The surface this binder covers is made mostly of loops, where prolines and small nonpolar side chains lie among threonines, serines and acidic residues. It belongs to the head decoration protein from Elstera, and the binder is an antibody Fv.

Target sequence: MAKTLTQSAVALQIVHETDAKYCREEASLLRGHAYPAGLILGIVTEDGADKGKFGPHDPTATDGRAAVAAILIYRQYPDDTVPVSGPPVRVAVLRRGPASVTEGSLIRHPSIDTVAEKAAQDADLLATLGIRVLPQA

Starting design: VH: QVQLQQPGAEVVKPGASVRLSCKASGYTDTYGRTNWVKQRPGQGLEWIGNIYPGNGDTNHNEKFKSKATLTADTSSSTAYMQLSSLTSDDSAVYYCARTEFLLHSLLYWGQGTTLTVSS VL: DVQMTQSPASLSVSVGETVTITCRASENIGKKLAWYQQKQGKSPQLLVYAAKKLEAGVPSRFSGSGSGTQYSLKINSLQSEDFGSYYCQHGDLTSSTFGSGTKLEIK

A model of the two together, with the target as the first chain:
């Protein structure tokens, strides 16, 4: 009998946020991906129809999403997915600090899996976006 | 441990359809995709398509778009591939394999189903 | 669609030797490349993902490298259990392509 998986978290745990109107933005999502709360996002910089849309951060991407750009605040209903076709999907993202989030509520690309790689990503979130990652007790 | 279970063999007649199954057990990543891969005797691996079991979204290798129909039943943790209008070219081993979230590499593999299309 | 050119098609080598298998993609695939080992009569097994990341439990004598369009799998100090077929694979969300394979035979 397969294990029943727990439902994903509703939202990113933001511990501190100087000003939600400043730190958060509305963003358009790339279609065809799953978007659980706390997913680290990149932005498409490649010219074309998807330029300016956010999608999962992916160190192997060639479209611009190899660079961190935001963190998704809320899970997408009903099942965290944005199907490959449909109307535009716009969501709230944590776009910049000063803000702090808990490490336990972040979802990183699975290839970022060593202590050193995670630490480097946390430093990059702080340097690039002003978002501090707090350790999970 | 995640396991993907497939029937070992199927024998069918030309022109018929067959539905191959792939049952997941153990821990199952809800965001991973189930992929189907064809391997003819003595030949390499050929990707057929994938399905996200959560909402049924599918992608196909264009070569197989009219041949293969992918579905999933989340209540039974089972993915299905229906192959239609079978010919001898469809005789092969068919694997199911599953990715993890945001990865496209095939981490978990079934043992494969040997399909024989014979008159 | 991305095409994968894998070479060589076969190798006959001795235990202890170092082997390199290569794959060339028809376009830049951004390290979205995996390597698999398949023993006769068995399912493929993942060795390397994201061009360089070694899957858990895979011996450290295996390593992946490359970027852009050129990728390699290296096996240092070959062991008798390493014989079989090896495949590269490019995949993204919507598509996947395997290389034609390399049969590795132990002399």
């Amino acid at each position: 009998m397969a294990k029943t998986l727990t439902q994903s978290a509703v939202a990113l745990q933001i511990v501190h946020e100087t000003d939600a109107k400043y730190c958060r933005e509305e963003a358009s999502l790339l279609r065809g991906h799953a978007y659980p709360a706390g997913l680290i996002l990149g932005i498409v910089t490649e010219d074309g129809a998807d330029k300016g849309k956010f999608g999962p951060h992916d160190p192997t991407a060639t479209d611009g999403r190899a660079a961190v750009a935001a963190i998704l605040i809320y899970r997408q209903y009903p099942d965290d997915t944005v199907p490959v076709s449909g109307p535009p999907v716009r969501v709230a993202v944590l776009r910049r600090g000063p803000a702090s989030v808990t490490e336990g509520s972040l979802i990183r690309h699975p290839s970022i899996d060593t202590v050193a790689e995670k630490a480097a990503q946390d430093a990059d979130l702080l340097a690039t976006l002003g978002i501090r990652v707090l350790p999970q007790a | 441990q995640v396991q993907l279970q497939q029937p070992g063999a199927e024998v069918v007649k030309p022109g018929a359809s067959v539905r191959l199954s792939c049952k997941a057990s153990g821990y199952t990543d809800t965001y991973g995709r189930t992929n189907w891969v064809k391997q003819r005797p003595g030949q390499g691996l050929e990707w057929i398509g994938n399905i996200y079991p959560g909402n049924g979204d599918t992608n196909h290798n264009e070569k197989f778009k009219s041949k293969a129909t992918l579905t999933a039943d989340t209540s039974s943790s089972t993915a299905y591939m229906q192959l239609s209008s079978l010919t001898s070219d469809d005789s092969a081993v068919y694997y199911c394999a599953r990715t993890e979230f945001l990865l496209h590499s095939l981490l978990y593999w079934g043992q494969g189903t040997t399909l024989t299309v014979s008159s | 669609d991305v095409q994968m050119t894998q070479s060589p098609a076969s190798l006959s080598v001795s235990v202890g030797e170092t082997v390199t298998i290569t794959c060339r993609a028809s376009e830049n695939i951004g390290k979205k490349l995996a390597w698999y080992q398949q023993k006769q009569g068995k399912s493929p097994q993942l060795l390397v993902y994201a061009a360089k990341k070694l899957e858990a439990g895979v011996p450290s004598r295996f390593s992946g490298s490359g970027s852009g369009t050129q990728y390699s799998l290296k096996i240092n100090s070959l062991q008798s259990e390493d014989f079989g077929s090896y495949y590269c694979q490019h995949g993204d969300l919507t598509s996947s392509t395997f290389g034609s394979g390399t049969k590795l035979e132990i002399k």

HC and LC mark the binder's heavy and light chains, and numbering runs sequentially along each chain. Every structure and outcome here is a computed prediction, with no experiment behind it. Each mutant is built on the best design so far, the incumbent, and compared with it.

What's the binding outcome of HC T28->I together with HC G54->K?

Result: A predicted improvement. HC G54 only grazes target D79, whereas the lysine lies against it and hydrogen-bonds to its backbone. HC position 28 gives up a faint contact with target L5. Elsewhere, HC Y27 gains a hydrogen bond to the backbone of target T6, and HC N55 loses one to target T81. A long, positive side chain plausibly suits this acidic loop, though neither substitution is tested alone. Both are carried forward.

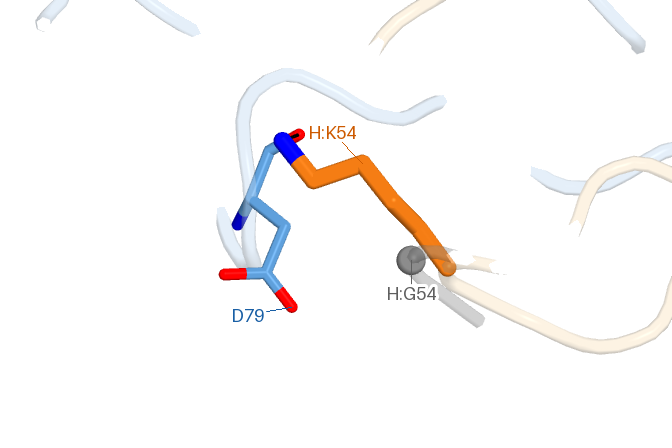
HC G54->K beside target D79, with the old side chain in gray, the new one in orange and the target in blue. Each close-up shows one of several predicted models, with close polar atoms joined by dashes; the text follows the consensus of the predictions, so the two can differ.

If the binder carried HC L103->T, would its binding get stronger?

Result: No, it is predicted to weaken sharply. Threonine still rests on target P110, as leucine does, but the hydrogen bonds from HC Y27 and HC K54 disappear, and HC F101 leaves target L39. The shorter, more polar side chain may support the third heavy-chain loop less well, shifting the wider interface.

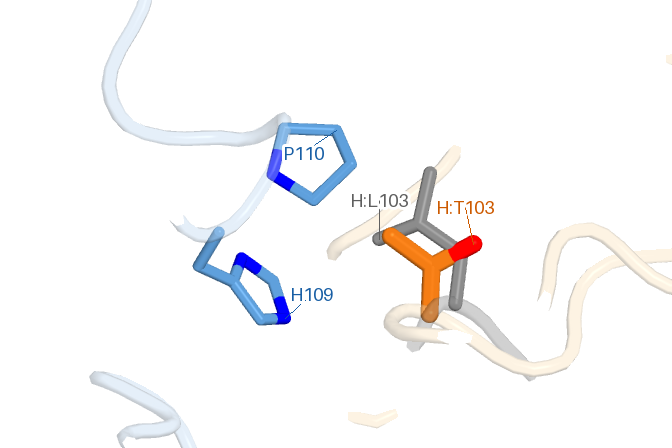
HC L103->T with target H109 and P110.

What's the likely effect of HC Y31->E with LC N28->S?

Result: Likely a large loss in binding. HC Y31 covers target L5, A34, P36 and D80 and hydrogen-bonds to that aspartate; glutamate keeps only target L5. Hydrogen bonds to the backbones of target T6 and V84 also go, while LC position 28 loses just a marginal contact with target T62. Replacing a ring with a negative charge beside an aspartate is the likelier cause, though the pair cannot be separated.

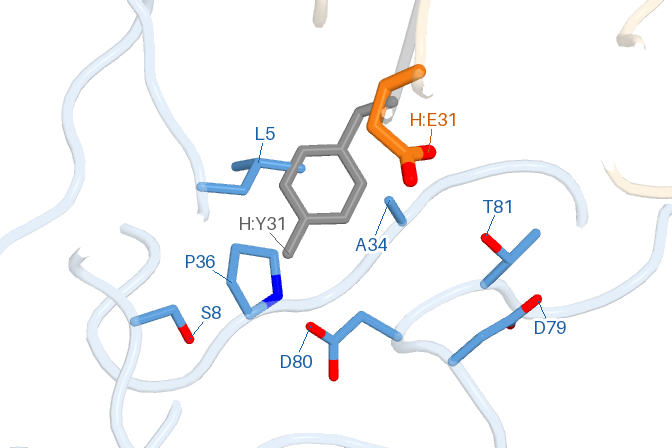
HC Y31->E among target L5, A34, P36 and D80.

Does the LC K53->Q mutant gain or lose affinity compared with the incumbent?

Result: It loses a great deal of predicted affinity. LC K53 forms salt bridges with target D113 and E117, sits against target S111 and hydrogen-bonds to its backbone. With glutamine, the binder cannot be placed reliably. A neutral amide can donate hydrogen bonds but cannot form salt bridges, which suggests that charge matters here.

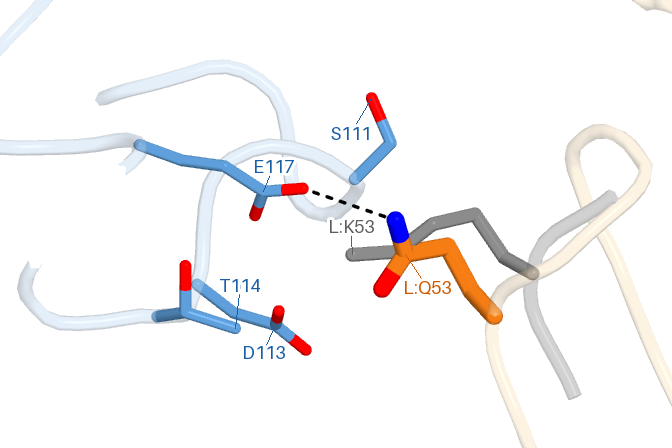
LC K53->Q facing target S111, D113, T114 and E117.

Is the mutant with HC L103->Y and LC K53->R a stronger binder?

Result: No, it is modelled as much weaker. The incumbent's leucine meets target P110 and its lysine pairs with target D113 and E117, but the mutant's contacts are too uncertain to read. Arginine keeps the charge with a different shape, and tyrosine adds bulk; either or both could spoil the fit.

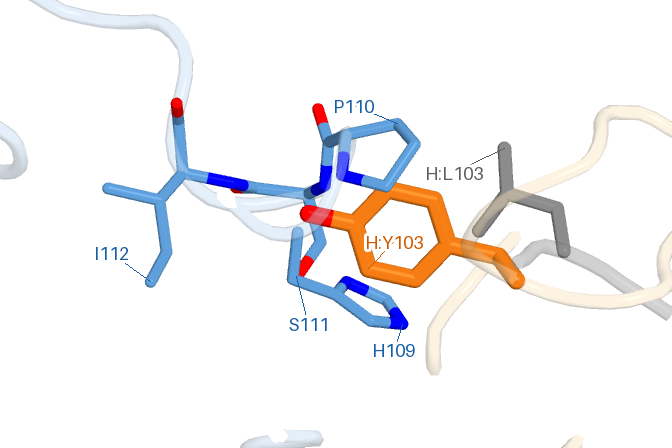
HC L103->Y, overlaid on the incumbent's pose, near target H109, P110, S111 and I112.

What happens to binding with LC A50->D?

Result: A large predicted reduction. The alanine just brushes target T60, and the aspartate mutant has no dependable binding geometry. A lightly contacting position need not have room to spare: a carboxylate here may be crowded, or shielded from water without a partner.

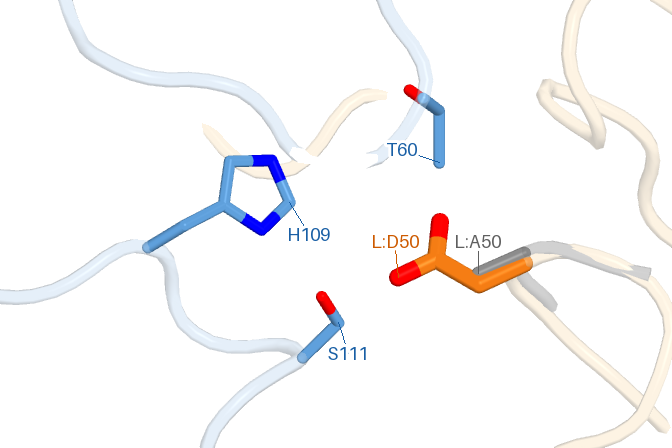
LC A50->D, overlaid on the incumbent's pose, near target T60, H109 and S111.

Would HC L102->P make the binder hold more tightly?

Result: No, binding is expected to weaken greatly. HC L102 nestles against target P56, H109 and P110, and its backbone hydrogen-bonds to target H109. No trustworthy arrangement emerges for the mutant. Proline has less reach, lacks a backbone NH and restricts the loop, so it could disrupt both packing and hydrogen bonding.

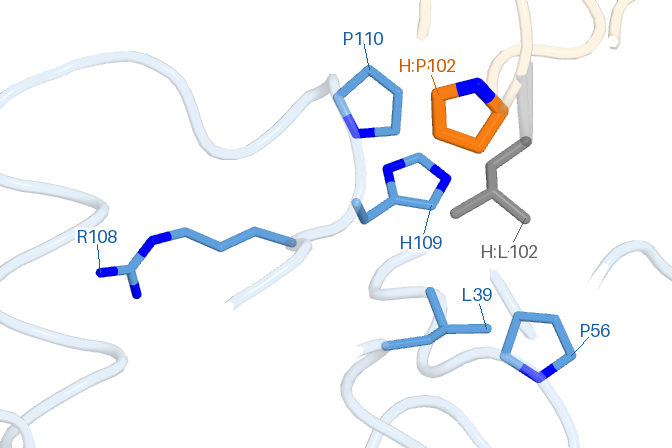
HC L102->P, overlaid on the incumbent's pose, among target L39, P56, H109 and P110.

What's the likely effect of LC K53->S?

Result: Likely a severe loss in binding. As with glutamine, the binder's position becomes uncertain. Serine is short and uncharged, so it cannot reproduce the salt bridges to target D113 and E117. Two neutral replacements, each made alone, now point to the value of that charge pairing.

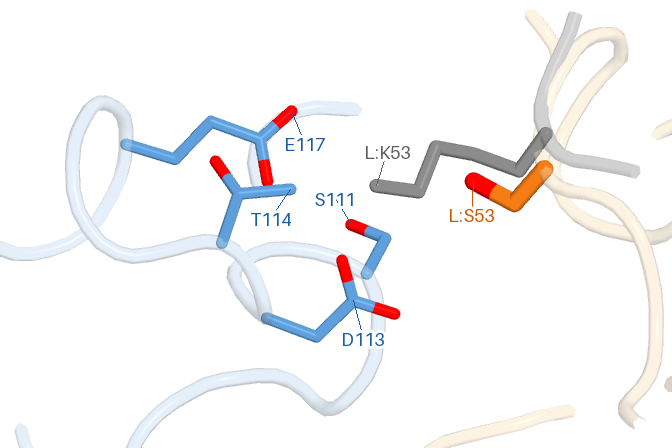
LC K53->S facing target S111, D113, T114 and E117.

Does HC H104->Y gain or lose affinity against the incumbent?

Result: It gains predicted affinity. The histidine has no lasting contact with the target, while tyrosine lightly reaches target H33 and D58. LC K31 comes to rest on target T60, although hydrogen bonds to the backbones of target T6 and V84 are lost. The larger ring may fill space better, but these mixed changes do not fully explain the gain. This mutant becomes the incumbent.

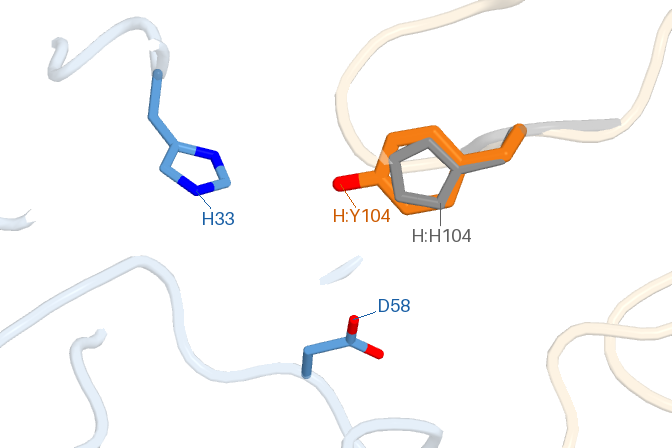
HC H104->Y with target H33 and D58.

Is the HC F101->Y mutant a stronger binder?

Result: No, it is predicted to be far weaker. The phenylalanine occupies a nonpolar patch formed by target A34, P36 and L39, and with tyrosine no convincing complex is found. The only addition is a hydroxyl, which probably lacks either room or a hydrogen-bond partner there.

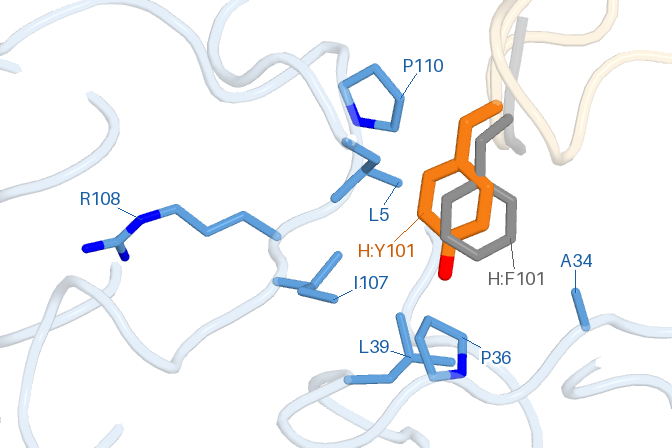
HC F101->Y, overlaid on the incumbent's pose, among target A34, P36, L39 and I107.

What's the binding outcome of HC E100->L plus HC Y104->H?

Result: A predicted reduction. Leucine reaches target K3 where glutamate has no stable contact, and HC D29 engages target L5. However, histidine gives up the light touches on target H33 and D58, and LC L93 also leaves target H33. Undoing the favorable tyrosine substitution probably contributes, while the leucine's own effect is unknown.

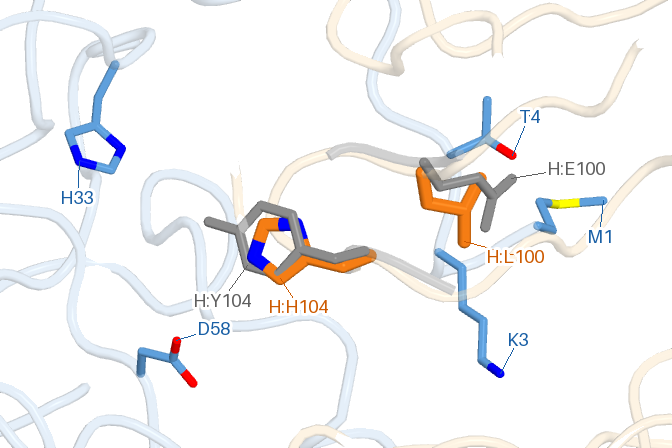
HC E100->L and HC Y104->H with target K3, H33 and D58.

If the binder carried LC K32->A and LC D92->K, would its binding get stronger?

Result: Yes, it is predicted to get stronger. LC K32 has a salt bridge to target D58 and a hydrogen bond to target T60, while alanine merely skims that threonine. LC position 92 makes no persistent contact before or after. The gains appear elsewhere: HC R33 and HC D57 hydrogen-bond to the backbones of target G32 and V84, respectively, and HC N55 meets target T81. Perhaps the Fv seats better overall, though neither substitution can take the credit alone. Both join the incumbent.

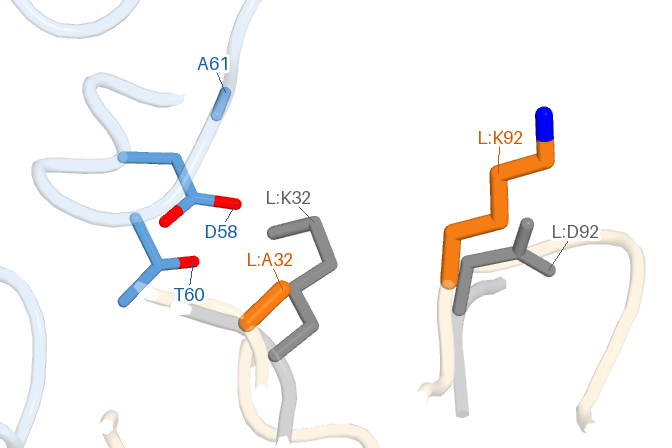
LC K32->A and LC D92->K with target D58, T60 and A61.

What's the likely effect of LC I29->N with LC K31->E?

Result: Likely a loss in binding. Glutamate preserves the lysine's packing and backbone-to-backbone hydrogen bond with target T60. Asparagine keeps the isoleucine's faint contact with target T62 but not with target T60. HC L103 slips off target H109, while HC E100 picks up target K3. These contacts give no clear explanation; added negative charge near an acidic surface or a less well supported loop might be responsible.

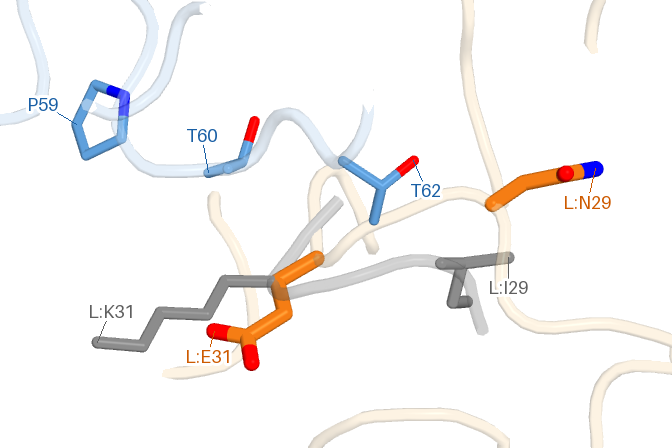
LC K31->E and LC I29->N beside target P59, T60 and T62.

Does the mutant with HC Y31->H and LC I29->Y gain or lose affinity?

Result: Neither; predicted affinity is roughly conserved, and the incumbent stays. Histidine loses target P36 but retains target A34 and D80, including the hydrogen bond. LC Y29 only grazes target T62, while HC L103 loses target H109 and LC L93 loses target G32. Set beside the glutamate mutant, this suggests that HC position 31 suits a ring able to donate a hydrogen bond.

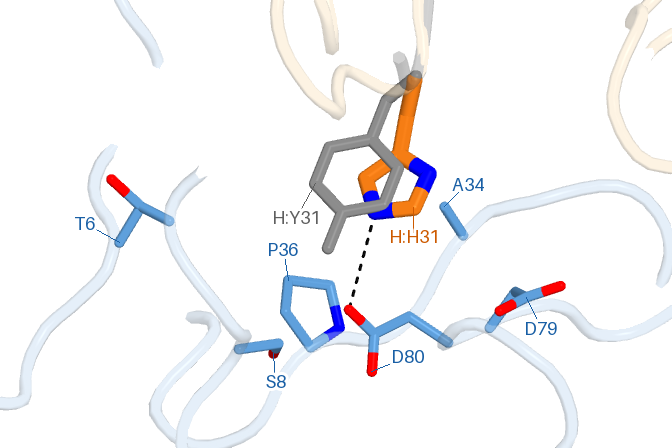
HC Y31->H among target A34, P36, D79 and D80.

Is the LC K52->S mutant a stronger binder?

Result: No, it is expected to bind about as well, and it is not kept. Neither side chain engages the target consistently. Compare the same substitution next door at LC K53: a lysine's worth seems to depend on having partners within reach.

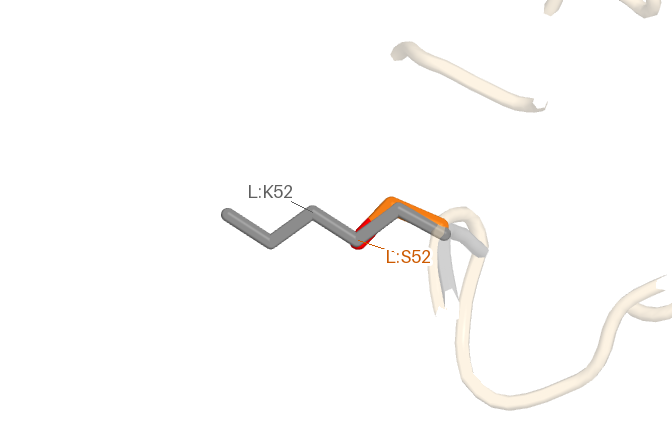
LC K52->S, with no target residue close enough to draw.

The best design overall carries HC T28->I, HC G54->K, HC H104->Y, LC K32->A and LC D92->K. It is predicted to bind far better than the starting design, and its interface is modelled with confidence.

Final design: VH: QVQLQQPGAEVVKPGASVRLSCKASGYIDTYGRTNWVKQRPGQGLEWIGNIYPKNGDTNHNEKFKSKATLTADTSSSTAYMQLSSLTSDDSAVYYCARTEFLLYSLLYWGQGTTLTVSS VL: DVQMTQSPASLSVSVGETVTITCRASENIGKALAWYQQKQGKSPQLLVYAAKKLEAGVPSRFSGSGSGTQYSLKINSLQSEDFGSYYCQHGKLTSSTFGSGTKLEIK

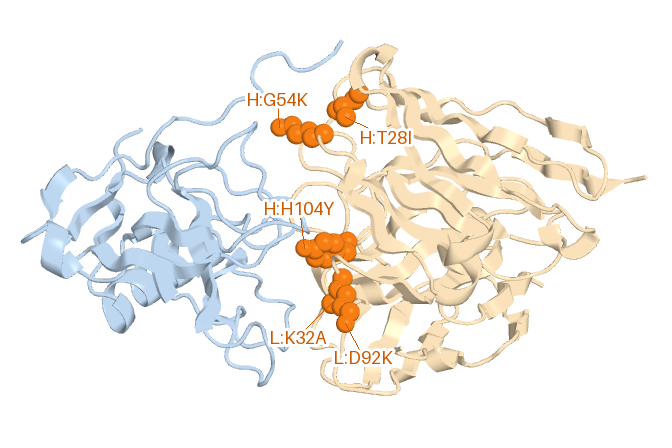
The whole final complex, with the target in pale blue, the binder in pale orange and side chains that differ from the start as orange spheres.

What, then, does this target want? The predictions favor a nonpolar center, with HC F101 on target A34, P36 and L39, and HC L102 and L103 around target H109 and P110. They favor lysine at LC 53 for target D113 and E117, and a hydrogen-bonding ring at HC 31 for target D80. Tyrosine is preferred to histidine at HC 104. Lysine at HC 54 and alanine at LC 32 are also favored, though each only as part of a pair.

The predictions argue against adding a hydroxyl or a proline to the nonpolar center, neutralizing LC 53, or placing aspartate at LC 50. Glutamate at HC 31 or LC 31 also looks unwise, although that evidence comes from double mutants.